The target was a RES domain-containing protein from unclassified Acidobacteriota.

Target sequence: MGHRPGCATSGCRADSHPIWRLQLVLVWRLSAKQYWKFDGAGAKAVGGRWNSPGYAVVYTSASASLATLEFLAHVTRMRRVRDLVLTSAELPDDMRIERIGFSDLPAGWREFPSPEYLQKIGDEWITRRASAVLAVPSAVIPQENNYLLNPNHPDFKRVRPNRPVPFPLDPRLT

Starting minibinder: EEESEISEEEKEEIKKRLVKIYYKYFSKKYPNYSPERIMEMAIEAAEYVIDNDIEDVKNYTDEDVEEVVFQATYF

The predicted pose of the binder on its target:
């Protein structure tokens, strides 16, 4: 039962919100500082688990801790790990998010190197352009999501990357 | 000791090395892709690294180059 009296026409909304209804969802990315930008250029250049080369995608995680685990899962030499930044981005809470669930994935989807069919899933999502955001399970922590962002989707301009913050890793994580 | 700025000739030599490394990497990862597509991907990857990491990459091993790219996209 709605208690919002009717601004039923497009372009008029009630402005009062409870404090628990934040206007954003946060996603996180840990990277070297030169790669912080939310343009998807790295994934476009070499591909990722969920995109073939040639498709721009920004890879983010549901939390800073997951972003850190995802980074550590790919680091083979710690001395190349320098000048890390943690970058959060704000997604409006009304942004459409498509989701991939476990029932959509065959066994073996968590393997490394990643199965090529995952790239086909992401490429199809990018090409359809039905949403700017795709939630996928993390291969590292499958109970949590990573969020793929399509920088070529019209709604991507509503993603607000925050200023990158220096984020040296705790020495015990190496 | 040379100046800190990279000459266009030195930049082109680094690019040729990066293209060779990425061509080998992509050929192994995508064995069913045509050589022409693999070369295009290798050139784009090399250009991306040059645009973002040129001062460091001249000292990288092949594995270092692959790691830099994974840090940019990981998952």

All structures and binding changes were predicted by computer, and none was measured in the lab.

What Glu67Val/Gln71Leu did was leave predicted binding about where it started. Binder Val67 traded glutamate's hydrogen bonds to target Thr76 for packing against target Met78, while binder Leu71 lost the contact with target Phe71. Gains and losses may have cancelled. The starting design remained the template, the best design so far and the basis for the next candidate.

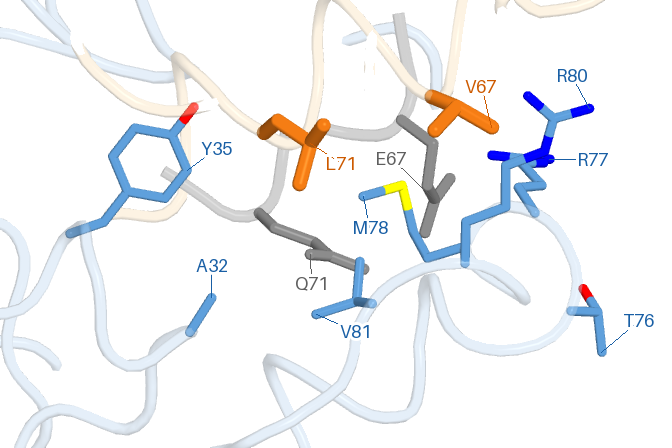
Glu67Val/Gln71Leu near target Tyr35, Thr76 and Met78, with old side chains gray, new ones orange and target residues blue. Only one of the repeated predictions is pictured each time, with dashes for its possible hydrogen bonds; the text counts only contacts that most of the models share.

In terms of predicted binding, Tyr30Glu/Tyr48Gln was a large step backward. Binder Tyr30 had touched target Pro53 and Gln119, and binder Tyr48 had covered target Tyr35, Ala41, Gly42 and Ala45. The candidate could not be placed reliably, suggesting that at least one ring was an anchor.

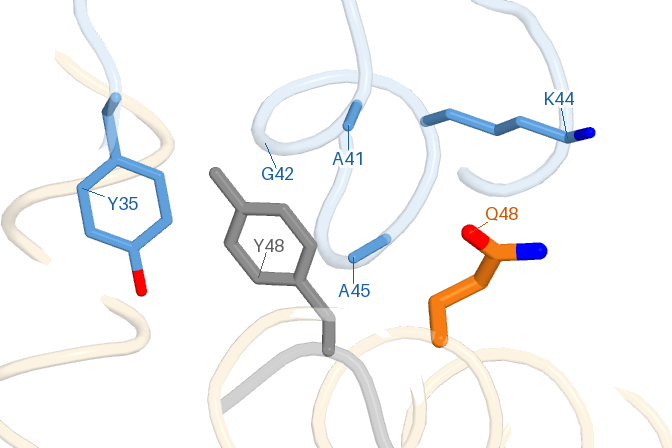
Tyr48Gln beside target Tyr35, Ala41, Gly42 and Ala45.

When Ala45Val was introduced, the computed verdict was improvement, and this candidate became the template. In binder helix 2, alanine had only grazed target Ala45 and Val46, whereas valine packed against both. Its extra methyl groups probably filled a gap over this nonpolar patch.

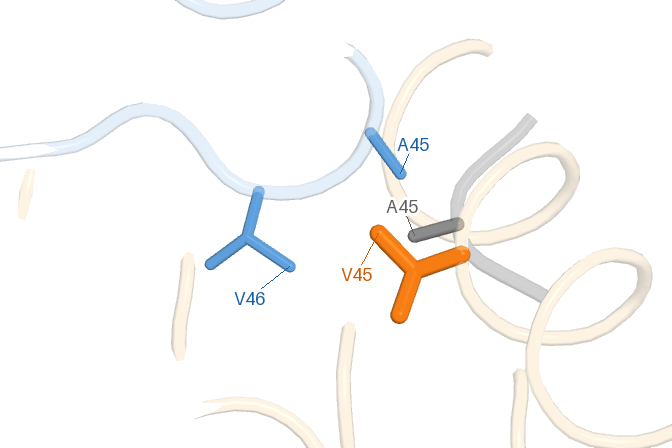
Binder Ala45Val opposite target Ala45 and Val46.

With Asp56Tyr, predicted binding held steady, and the template was kept. The helix 3 aspartate had made a hydrogen bond to target Gln34 and a salt bridge to target Arg82. Tyrosine instead lay against target Arg80 and Arg82, apparently an even exchange.

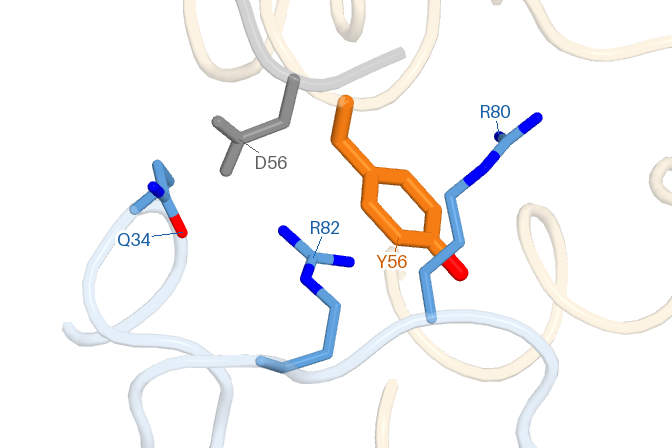
Asp56Tyr with target Gln34, Arg80 and Arg82.

Swapping in Phe75Val gave a candidate expected to bind much like the template, so it was not adopted. The binder's terminal residue moved from target Gly48 and His74 to target Tyr59 and Glu70. An aromatic ring seemed dispensable here.

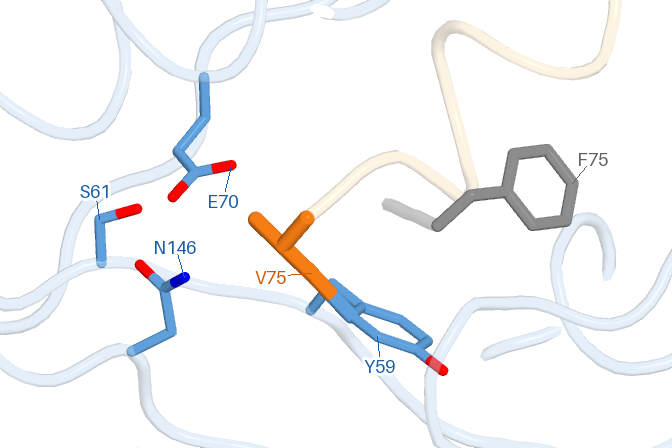
Phe75Val near target Tyr59 and Glu70, with the old binder overlaid on the new pose.

Glu44Trp was flagged for lower predicted affinity and dropped. The helix 2 glutamate had only brushed target Lys44 and Ala45. Tryptophan packed against that alanine, but binder Tyr48 lost both its own contact there and its hydrogen bond to the target Gly42 backbone. The bulky ring may have displaced a more useful neighbor.

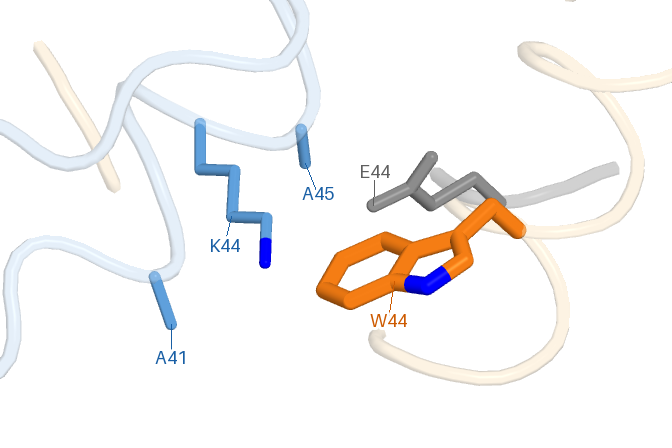
Glu44Trp beside target Ala41, Lys44 and Ala45.

What Tyr48Ile/Val68Ser did was reduce predicted binding, so the template stood. Binder Ile48 scarcely reached the patch that tyrosine had covered, binder Ser68 lost valine's contact with target Tyr35, and the pose shifted. Both substitutions removed nonpolar surface near that target tyrosine, so either could have been responsible.

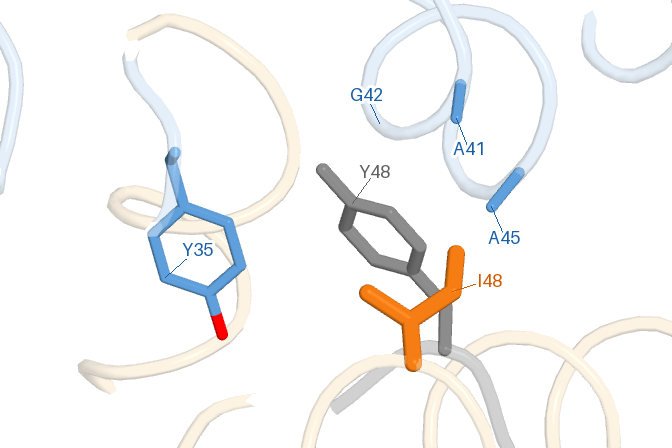
Tyr48Ile with target Tyr35, Ala41, Gly42 and Ala45.

For modelled binding, Asp64Ser/Phe75Tyr was a step back from the template and was discarded. In binder helix 4, Ser64 lost aspartate's contact with target Met78. Binder Tyr75 sat only loosely against the target, without the former packing against target Gly48 and His74. Its added hydroxyl may have fitted poorly, although neither substitution was tested alone.

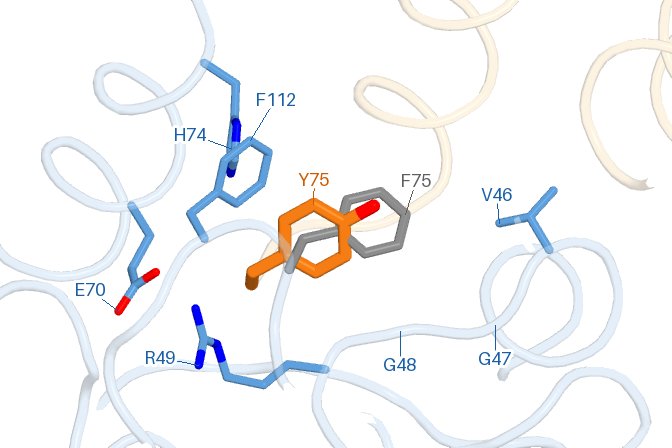
Phe75Tyr among target Gly48, Arg49, Glu70 and His74.

Once Asn52Pro was introduced, the prediction was impaired binding, and asparagine stayed. Proline kept the contact with target Tyr35 and added one with target Gln34, but neighboring binder Asp53 lost its salt bridge to target Arg82. Lacking a backbone amide hydrogen, proline may have distorted the end of helix 2.

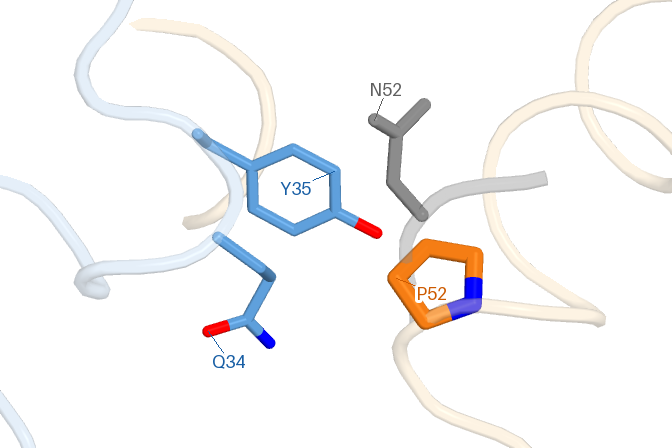
Asn52Pro next to target Gln34 and Tyr35.

With Glu44Gly/Glu63Lys, computed binding weakened, and the template was retained. Binder Glu63, in helix 4, had formed a salt bridge with target Arg77, while lysine merely skimmed target Arg79. Binder Gly44 made no lasting contact. Positive charge probably suited this arginine-rich loop poorly, though glycine could also have loosened helix 2.

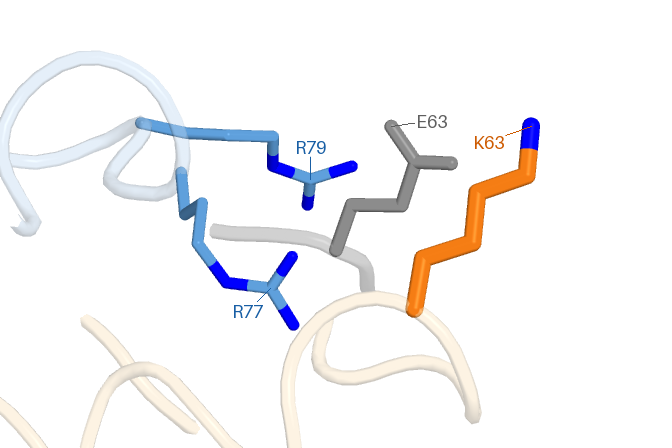
Glu63Lys near target Arg77 and Arg79.

Swapping in Asn32His/Thr73Asn produced a stronger predicted binder, which became the template. Binder His32 formed a hydrogen bond to target Glu116 from a previously unengaged loop position. Binder Asn73 kept threonine's contact with target Ala43, exchanged target Gly42 for Tyr59, and hydrogen-bonded to the target Gly47 backbone. Either new polar link could have supplied the gain.

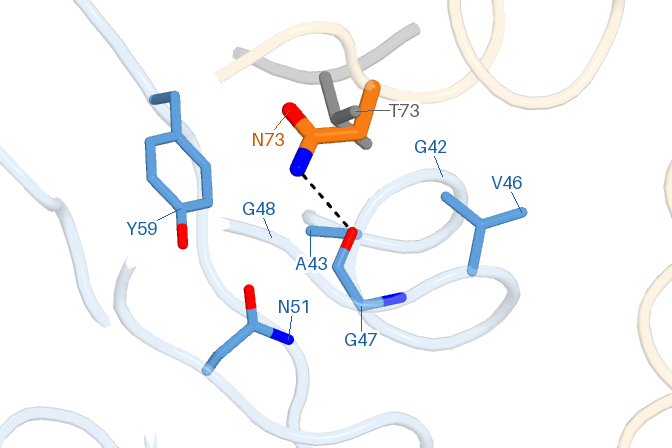
Thr73Asn among target Gly42, Ala43, Gly47 and Tyr59.

Tyr60Ala/Phe75Pro registered a fall in predicted affinity and was set aside. Alanine removed the hydrogen bonds from binder loop residue Tyr60 to target Arg80 and Arg82. Proline lost the terminal backbone hydrogen bond with target Arg49, along with packing against target Tyr59, Glu70 and Asn146. Both losses plausibly mattered.

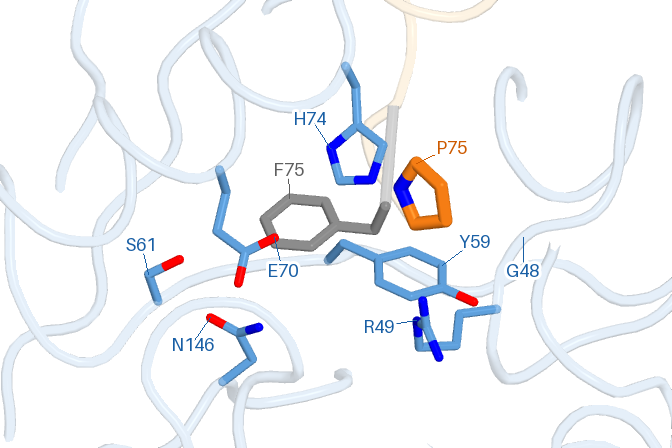
Phe75Pro with target Arg49, Tyr59, Glu70 and Asn146.

What Val45Glu did was cut predicted binding sharply, so valine stayed. The template's valine had rested against target Ala45 and Val46, but no dependable pose emerged for glutamate. Burying a charge against these nonpolar side chains was probably too costly.

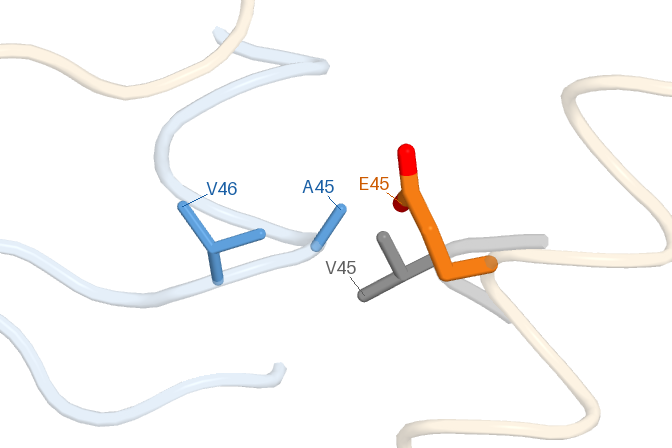
Binder Val45Glu opposite target Ala45 and Val46.

In terms of expected binding, Tyr60Leu/Phe70Gly fell far behind the template and was rejected. Leucine could not make tyrosine's hydrogen bonds to target Arg80 and Arg82. Binder Phe70 had only lightly touched target His74, Arg77 and Met78, so its lost contacts hardly explained the size of the drop. Glycine may also have destabilized helix 4.

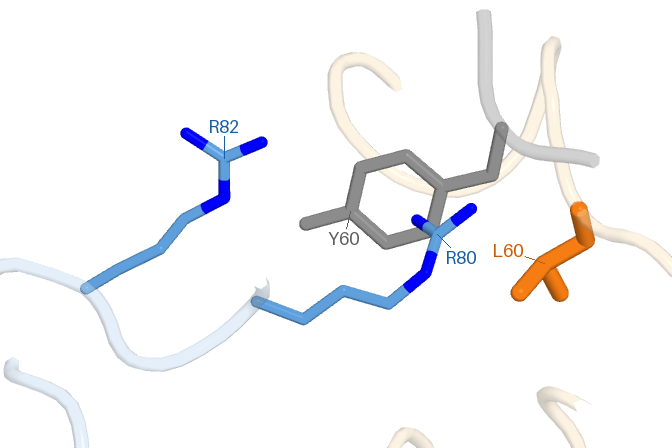
Tyr60Leu beside target Arg80 and Arg82.

When Val45Ala was introduced, the modelled result was weaker binding, and the template was unchanged. Alanine again fell short of close packing with target Ala45 and Val46. This reversal suggested that valine's extra bulk still mattered after the loop substitutions.

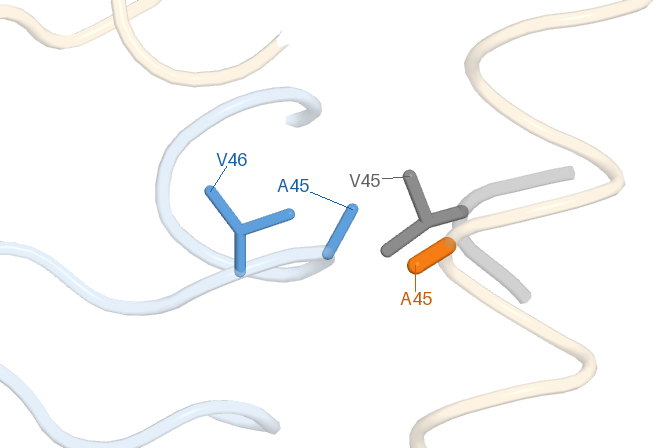
Binder Val45Ala opposite target Ala45 and Val46.

With Gln71Glu, predicted binding improved, and the candidate became the template. This helix 4 position kept its packing against target Tyr35 and Met78, while its hydrogen bond to target Arg82 became a salt bridge. Glutamate likely helped by adding a complementary charge with almost no change in shape.

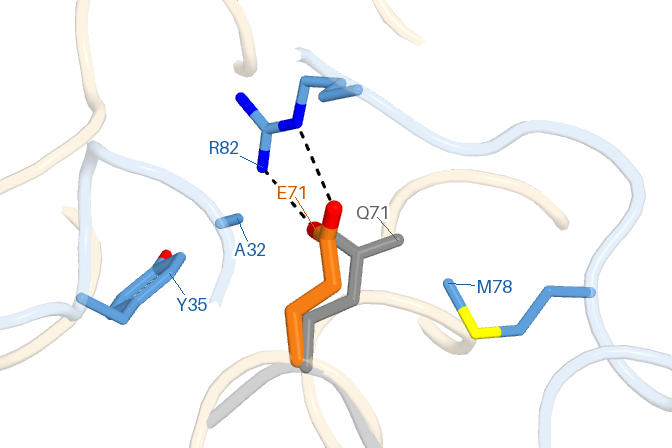
Gln71Glu among target Tyr35, Met78 and Arg82.

Swapping in Val69Met left predicted binding level with the template, and valine was kept. Either side chain packed against target Val46 from helix 4, but with methionine, binder Phe26 lost its contact with that residue. The longer chain seemed only to redistribute the packing.

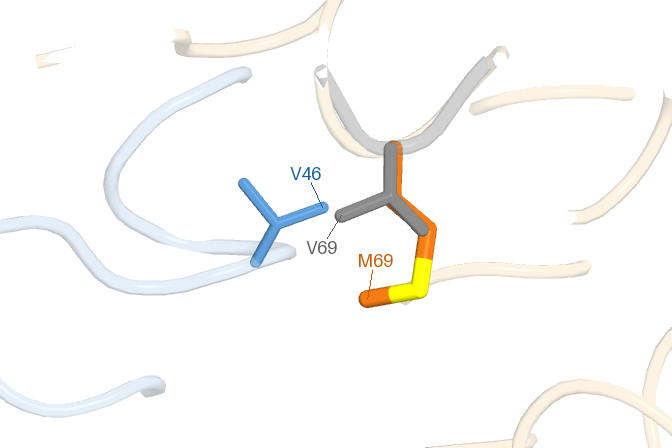
Val69Met next to target Val46.

The best design overall carried Asn32His/Ala45Val/Gln71Glu/Thr73Asn. It had a confidently modelled interface and was predicted to bind far better than the starting design.

Final sequence: EEESEISEEEKEEIKKRLVKIYYKYFSKKYPHYSPERIMEMAIEVAEYVIDNDIEDVKNYTDEDVEEVVFEANYF

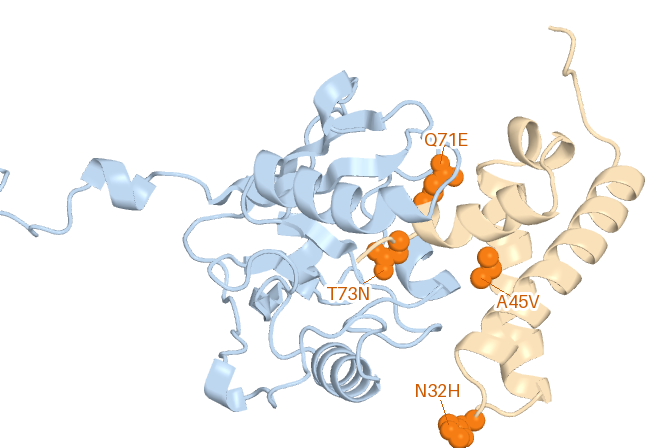
The final complex, with the target pale blue, the binder pale orange and side chains that differ from the start as orange spheres.

Against the target's helical patch from Ala41 to Val46, the predictions favored close nonpolar packing. Binder position 45 gave the clearest evidence, with valine ahead of alanine and far ahead of glutamate. Binder Tyr48 linked this patch to target Tyr35, and both candidates that replaced it fared worse, although each carried a second substitution.

Along the target's arginine-rich loop from Arg77 to Arg82, the predictions favored acidic and hydrogen-bonding partners. Binder Glu71 helped on its own, joining salt bridges from binder Asp53, Asp56, Glu63 and Asp64, though position 56 also accepted tyrosine. Paired substitutions gave less direct support for binder Tyr60 at this loop and, elsewhere, for binder Asn73 against the target backbone. Binder positions 69 and 75 each tolerated another nonpolar side chain without gain. The predictions argued against a buried acid at binder position 45, tryptophan at 44 and proline at 52, and less certainly against lysine at 63, tyrosine or proline at 75, and glycine within the interface helices.